The target is the small ribosomal subunit protein uS17 from Katanobacteria.

Target sequence: MAKQITGTILSKSGEHTVTVGVDVMKIHPRYKKRYTRVTKYHVHDFSGTSQVGDVVTIIETRPISKTKKWIIVEKT

Starting binder, an 84-residue minibinder: PLSLAEQIVEVLRASKSKAMQRSIPMLIRMMREMERMDPERFEREARRIVEKARAKLRDRKYSAHDIANIVAGHVYLMYQEFNQ

Co-folded model of the target and the binder:
């Protein structure tokens, strides 16, 4: 039901907000080459103590704010 | 002996961060509401959260801040699921 995604904290933008980056590997259909896109998520950080570089598992929730609908449920 | 809700609050307060302290009253209200709505379901799910927190306390990989953040996320997620 709830989708879990693992990514890396790229930045902190407020007391309770971090940006988490998730690499998505794609293959160009014509050239057959791999390329990587980074999808960014605004994630709620209840403690405000998460650090850039931390690897976290996030889960989608109902929006906490207009752009923030993800929370941290695990740290690797 | 502490209730499951009180054990969760103890884990949250161990973070000691000002941001967590500000979040705790909301998380307490969510837990109270869930307990009123379905006390048996709340007991089962809160027990799983406490067991997860206790396992992480035994693992030196996790700081008190990490555990509090993870537990808060699970309380919030549970609340959303109760209110579907």
């Amino acid at each position: 039901m709830a989708k879990q995604i693992t990514g890396t904290i790229l930045s902190k933008s407020g007391e309770h907000t971090v940006t988490v980056g998730v690499d998505v590997m794609k293959i160009h259909p014509r050239y057959k080459k791999r390329y990587t896109r980074v999808t960014k998520y605004h994630v709620h950080d209840f403690s405000g103590t998460s650090q850039v570089g931390d690897v976290v598992t996030i889960i989608e929730t109902r929006p906490i704010s207009k752009t923030k609908k993800w929370i941290i449920v695990e740290k690797t | 002996p502490l209730s499951l809700a009180e054990q969760i609050v103890e884990v949250l307060r161990a973070s000691k961060s000002k941001a967590m302290q500000r979040s705790i009253p909301m998380l307490i209200r969510m837990m109270r509401e869930m307990e009123r709505m379905d006390p048996e379901r709340f007991e089962r799910e809160a027990r799983r959260i406490v067991e997860k927190a206790r396992a992480k306390l035994r693992d030196r990989k996790y700081s008190a801040h990490d555990i509090a953040n993870i537990v808060a996320g699970h309380v919030y997620l549970m609340y959303q699921e109760f209110n579907q």

Every structure, contact and ranking described here is computed by a model; none of it has been measured in an experiment.

The first mutant carries three changes to the starting binder, M26K, K56R and L77R. It is predicted to bind far more weakly, so the starting binder remains the working design. Before the changes, M26 on helix 2 only grazes the target's F46, K56 on helix 3 forms a salt bridge with the target's E74, and L77 on helix 4 rests against I59 on a target strand. Afterwards the model finds no bound arrangement it can trust, so no new contacts can be read. K56R keeps a positive charge, while the other two changes put charge where there was a hydrophobic side chain. That may be what hurts, but the three changes arrive together and none can be blamed alone.

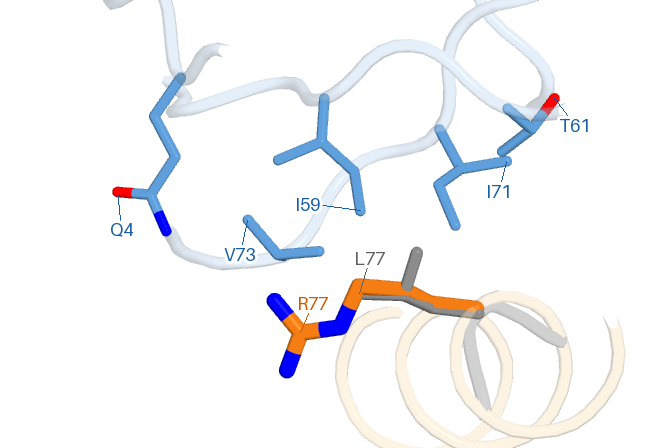
Close-up of L77R, with the old side chain in gray, the new one in orange and target residues Q4, I59, T61, I71 and V73 in blue. Each close-up shows one of several predicted models, with close polar atoms joined by dashes; only those that persist from model to model count as bonds in the text.

The next mutant makes a single change, A72E, on helix 4. It underperforms the working design in silico by a wide margin, and the change is dropped. A72 is a small side chain lying against the target's F46, an aromatic residue in a loop. With glutamate there, the model again gives no dependable pose. A likely reason is that a longer, negatively charged side chain is a poor partner for the hydrophobic ring that alanine touches.

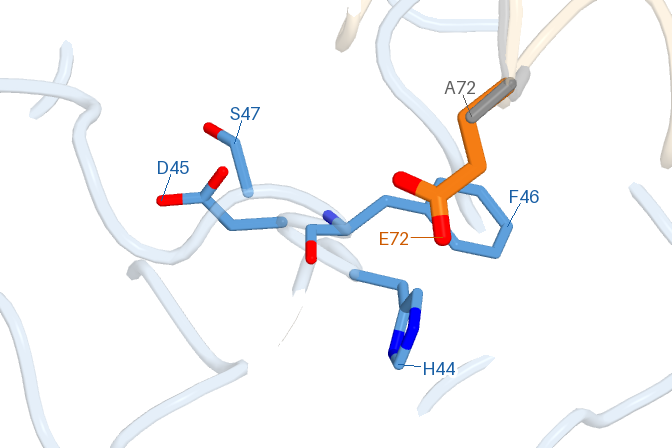
Close-up of A72E, laid onto the earlier design's pose, with target residues H44, D45, F46 and S47.

Three changes come together in the following mutant: A19E on helix 2, and H65D and A72V on helix 4. It is predicted to bind more tightly, and all three are carried into the working design. A19 had touched the target's E15; E19 instead reaches H16 and H44 and hydrogen-bonds to H44. D65 keeps the contact that H65 had with T49 and adds one with S47. V72 stays against F46, as alanine did. Nearby, S17 moves its hydrogen bond from the backbone of S47 to that of F46, and the salt bridge between the binder's R22 and the target's E15 disappears. The new polar contact with H44 probably helps, though this mutant cannot show how the gain divides among the three changes.

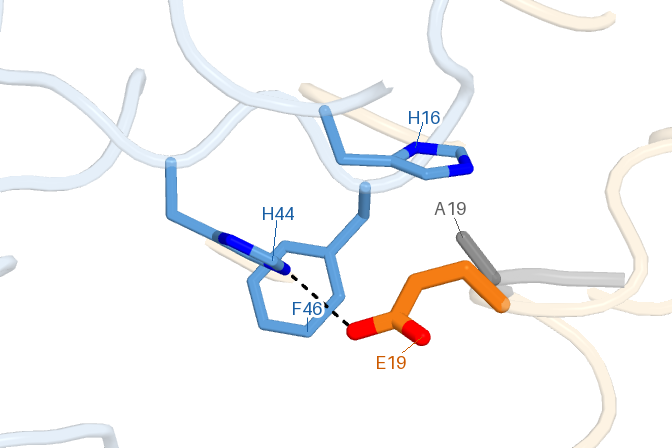
Close-up of A19E, with the old binder laid onto the new pose and target residues H16, H44 and F46.

Q80L, on helix 4, is the next change. Its predicted effect is positive, and L80 joins the working design. Q80 hydrogen-bonds to T61 and to the backbone of E60. Leucine gives up both bonds, keeps its contact with T61, and adds A2 and I64; the neighbouring Y79 also comes to rest on I64. The inference is that hydrophobic contact with A2 and I64 is worth more here than the lost hydrogen bonds.

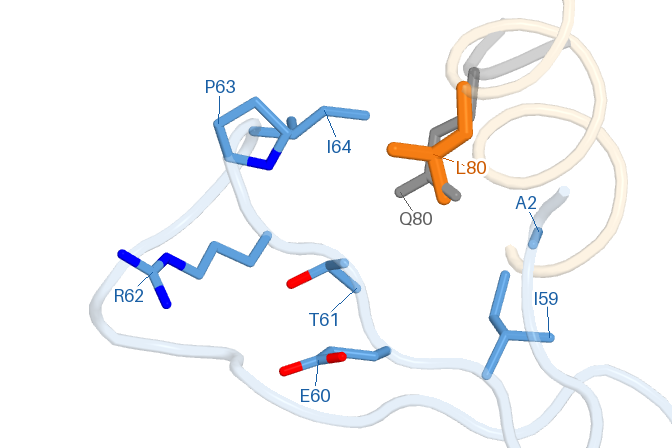
Close-up of Q80L, with target residues A2, I59, E60, T61, R62, P63 and I64.

Now a change in a binder loop, K61L. The mutant is predicted to bind more weakly, so K61 stays. The lysine has only a light contact with T76 at the target's C-terminal end, and leucine has no lasting contact at all. Other contacts shift too: Y62 loses its hydrogen bond to the backbone of K75, D66 no longer lies against K75, and I70 leaves V73, while L77 gains contact with Q4. A hydrophobic side chain seems to find no partner at this polar edge, which may be part of the cost.

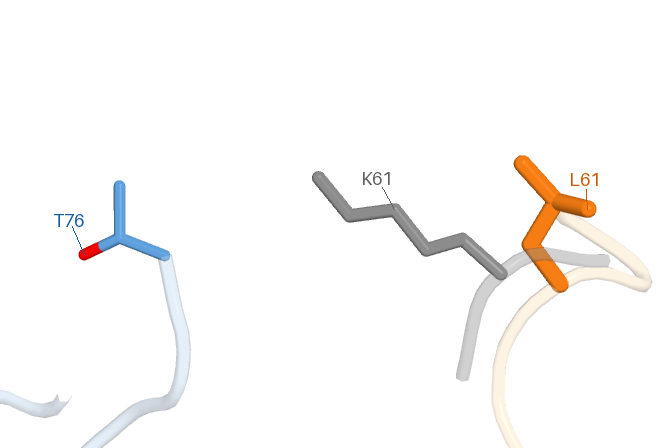
Close-up of K61L, with target residue T76.

Y79G, on helix 4, removes a large aromatic side chain. This mutant underperforms the working design in silico, and the tyrosine is kept. Y79 lies against the target's I64; glycine, with no side chain to offer, leaves only a trace of that contact. Loss of hydrophobic surface is the simplest explanation.

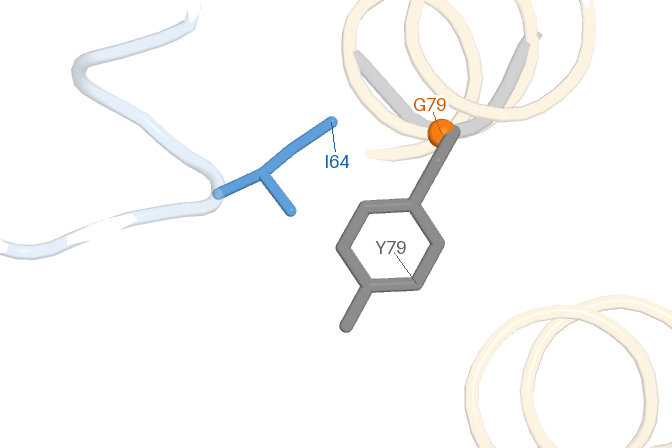
Close-up of Y79G, with target residue I64.

N69Q, also on helix 4, lengthens a side chain without changing its chemistry. The predicted effect is negative, and N69 remains. The asparagine hydrogen-bonds to D45 and S47 and to the backbone of F46 and S47. Glutamine keeps the bonds to S47 and to both backbones and adds contact with I72, but loses D45. Around it, Y62 loses its hydrogen bond to the backbone of K75, D65 loses S47, and D66 loses its packing against K75. The extra length probably fits this crowded polar spot less well.

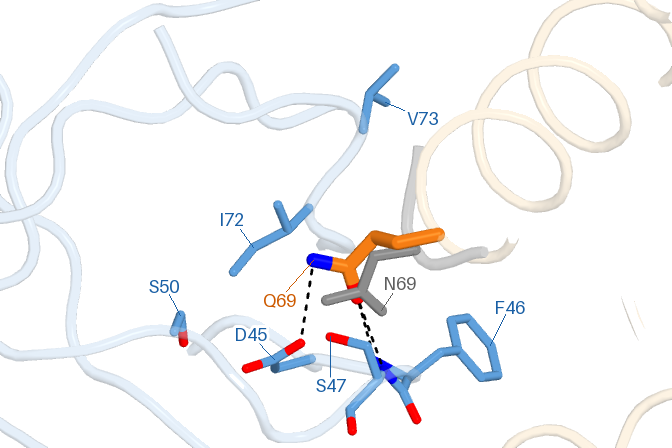
Close-up of N69Q, with target residues D45, F46, S47, S50, I72 and V73.

The following mutant returns to position 80 with L80M. It is predicted to bind far more weakly, and leucine stays. Methionine is also hydrophobic, yet it loses A2 and I64, keeps T61, and touches I59, E60 and P63 instead. This fits the idea that contact with A2 and I64 matters, but the number of contacts does not fall, so they do not fully explain so large a drop.

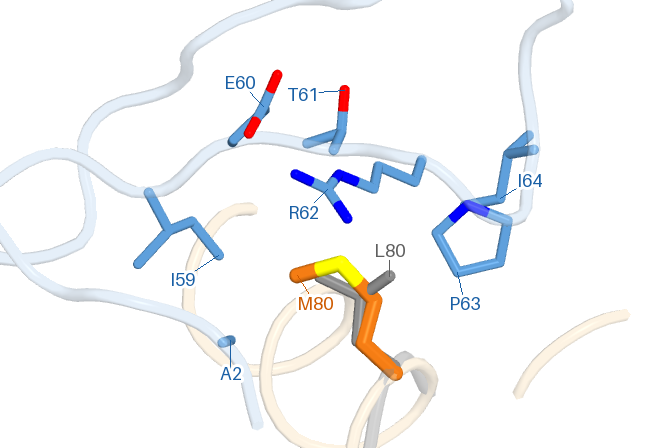
Close-up of L80M, with target residues A2, I59, E60, T61, R62, P63 and I64.

At position 69, N69V replaces a polar side chain with a hydrophobic one. The mutant falls far behind the working design in silico, so N69 is retained. No reliable pose emerges, and the hydrogen bonds to D45, S47 and the backbone of F46 and S47 can no longer be counted on. Valine's side chain cannot form hydrogen bonds, which is the probable reason.

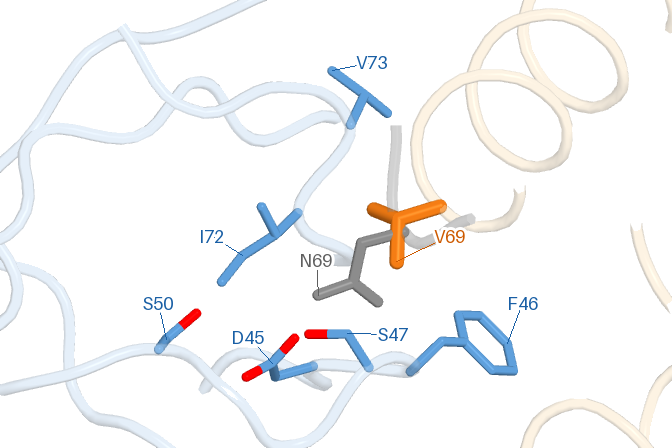
Close-up of N69V, with target residues D45, F46, S47, S50, I72 and V73.

E19S tests the glutamate on helix 2 by itself. The predicted effect is strongly negative, and E19 stays. In the working design E19 touches H16, H44 and F46 and hydrogen-bonds to H44. With serine the model reaches no trustworthy pose. Serine is polar too, but it is shorter and uncharged, so it probably cannot span the same group of residues.

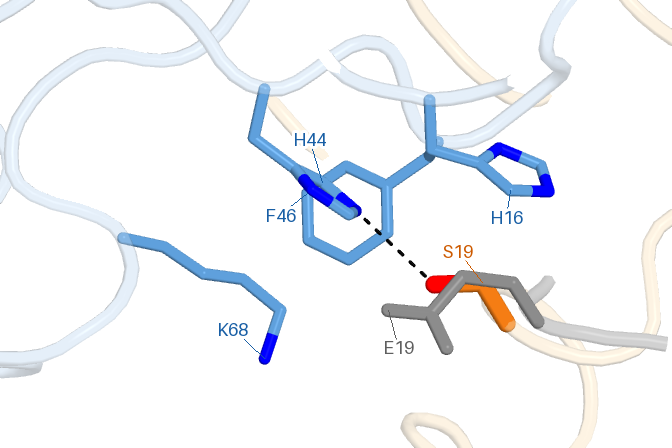
Close-up of E19S, with target residues H16, H44, F46 and K68.

Further along the same helix comes S23E. This mutant outperforms the working design in silico, and E23 is carried forward. S23 touches only F46. Glutamate keeps that contact and adds a salt bridge with K68, a positively charged residue in a target loop. The pairing of opposite charges is the likely source of the gain.

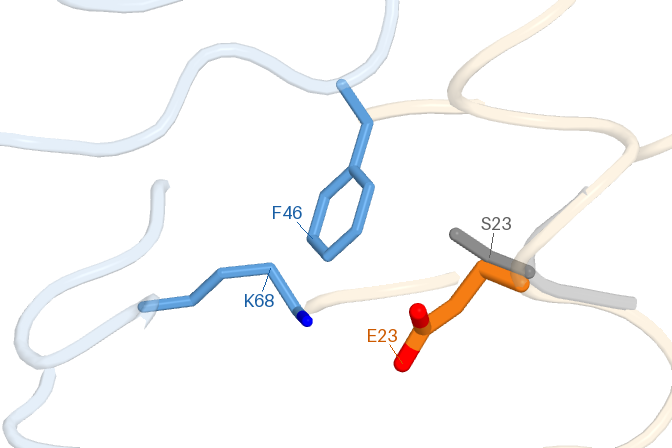
Close-up of S23E, with target residues F46 and K68.

Q84E changes the binder's last residue, in its C-terminal loop. The mutant is predicted to bind about as well as the working design, which is left as it was. Q84 rests on the target's M1, and glutamate makes only a slight contact there; L80 also loses its contact with T61. These losses appear to matter little, perhaps because the contact with M1 is a minor one.

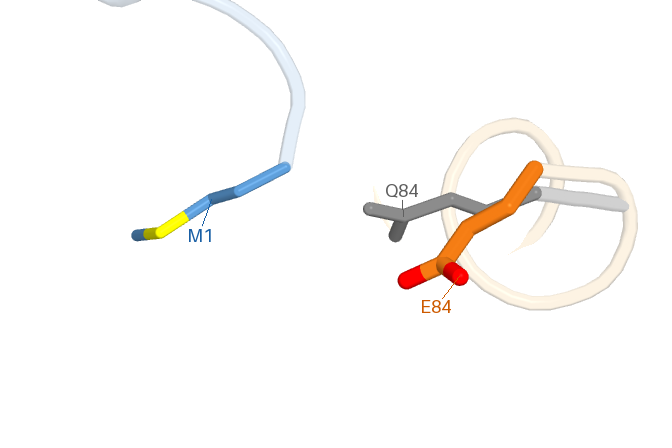
Close-up of Q84E, with target residue M1.

I70F, on helix 4, swaps a branched hydrophobic side chain for a larger aromatic one. It is predicted to bind more weakly, and I70 is kept. Isoleucine touches V73 and E74, whereas phenylalanine keeps only E74. Several contacts nearby also go: the salt bridge between K52 and the target's E74, and the hydrogen bonds from K61 and Y62 to the backbone of T76 and K75. Gains appear as well, including a hydrogen bond from N69 to the backbone of I72 and contact between H74 and V73. Phenylalanine's bulk may disturb this closely packed edge.

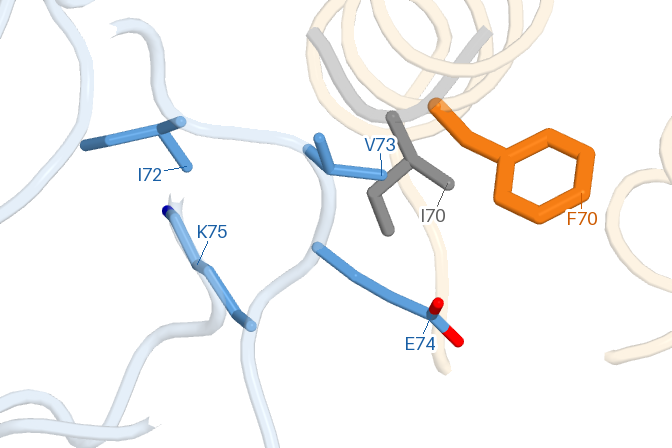
Close-up of I70F, with target residues I72, V73, E74 and K75.

Position 84 is changed again, this time by Q84L. The predicted strength is essentially unchanged, and Q84 remains. As with glutamate, the contact with M1 thins and L80 loses T61. Polar, charged and hydrophobic side chains all score alike here, which suggests that this end of the binder contributes little.

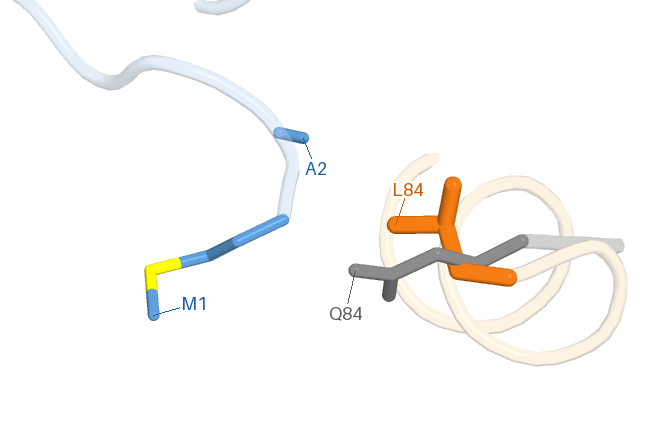
Close-up of Q84L, with target residues M1 and A2.

D65E, G73N and Y76S, all on helix 4, form the next mutant. It is predicted to bind far more weakly, and none of the three is kept. In the working design D65 touches S47 and T49, G73 sits very near I59, I71, I72 and V73, and Y76 covers F46, T61, I64 and I71. The model gives no dependable pose for the mutant. Replacing Y76 with a small polar serine removes a broad aromatic contact and is a plausible cause, but the other two changes may share the blame.

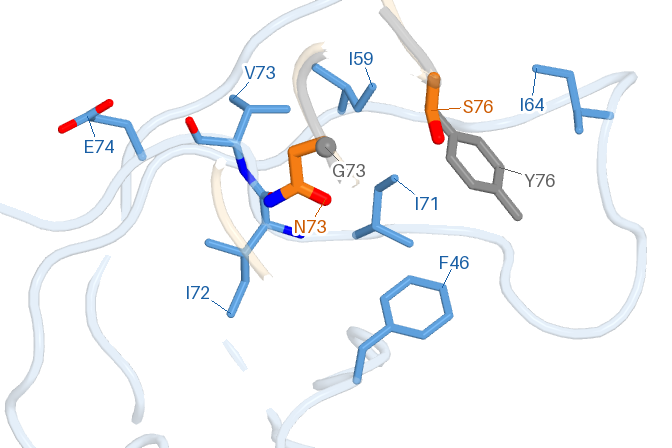
Close-up of Y76S and G73N, laid onto the earlier design's pose, with target residues F46, I59, I64, I71, I72, V73 and E74.

Another triple follows: S17P in a loop, with N69G and L77H on helix 4. The mutant underperforms by a wide margin in silico, and the working design stands. P17 touches H16 but loses S17's hydrogen bond to the backbone of F46. G69 has no side chain with which to keep N69's hydrogen bonds. H77 gains a hydrogen bond to Q4 and rests on I59. Lost hydrogen bonding at 17 and 69 probably outweighs that gain, though the three effects cannot be separated.

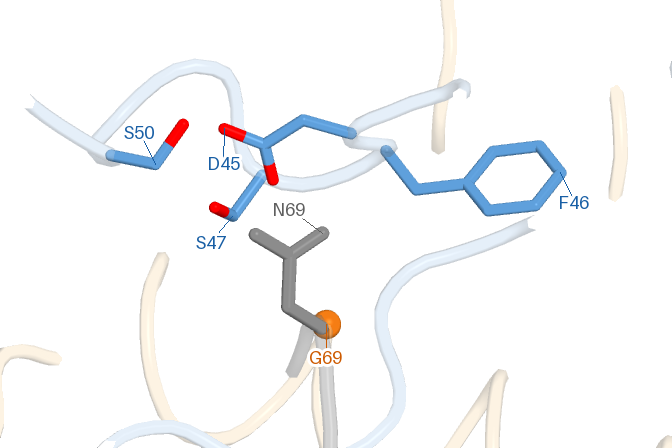
Close-up of N69G, with target residues D45, F46, S47 and S50.

The best design overall is therefore the working design that took in S23E. It differs from the starting binder by A19E, S23E, H65D, A72V and Q80L, and is predicted to bind far more tightly.

Best design: PLSLAEQIVEVLRASKSKEMQREIPMLIRMMREMERMDPERFEREARRIVEKARAKLRDRKYSADDIANIVVGHVYLMYLEFNQ

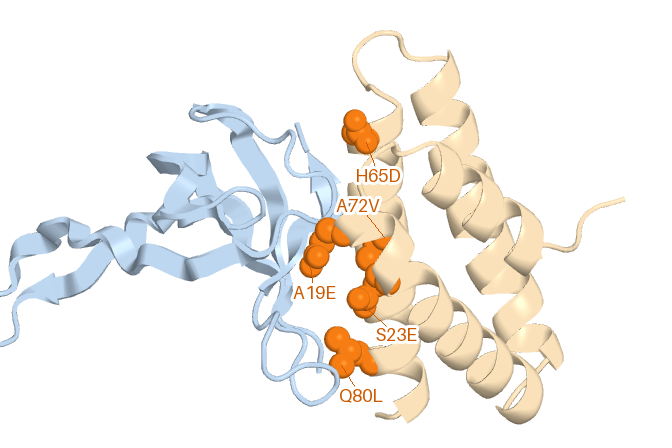
The whole complex of the best design, with the target in pale blue, the binder in pale orange and the side chains that differ from the start as orange spheres.

Taken together, the predictions favor a binder that matches this target's mix of polar loops and hydrophobic patches. Around D45, F46 and S47, position 69 wants asparagine: glutamine is worse, valine much worse, and glycine fails in company with other changes. On helix 2, glutamate suits position 19, beside H16 and H44, and position 23, within reach of K68. Position 72, facing F46, accepts alanine or valine but not glutamate; whether valine improves on alanine is unresolved, as is the separate value of D65.

Near I64, the predictions favor leucine at 80, with neither glutamine nor methionine matching it, and an aromatic side chain at 79 rather than glycine. Y76 also spans this patch and looks worth keeping, though it was changed only alongside others. Along the edge from V73 to T76, isoleucine at 70 and lysine at 61 are better left alone. Position 77 is less certain, since arginine and histidine there were tried only within poorly ranked triples. Position 84 tolerates variety. The things to avoid are charge set against F46, loss of the hydrogen bonds at 69, and the assumption that one hydrophobic side chain can stand in for another.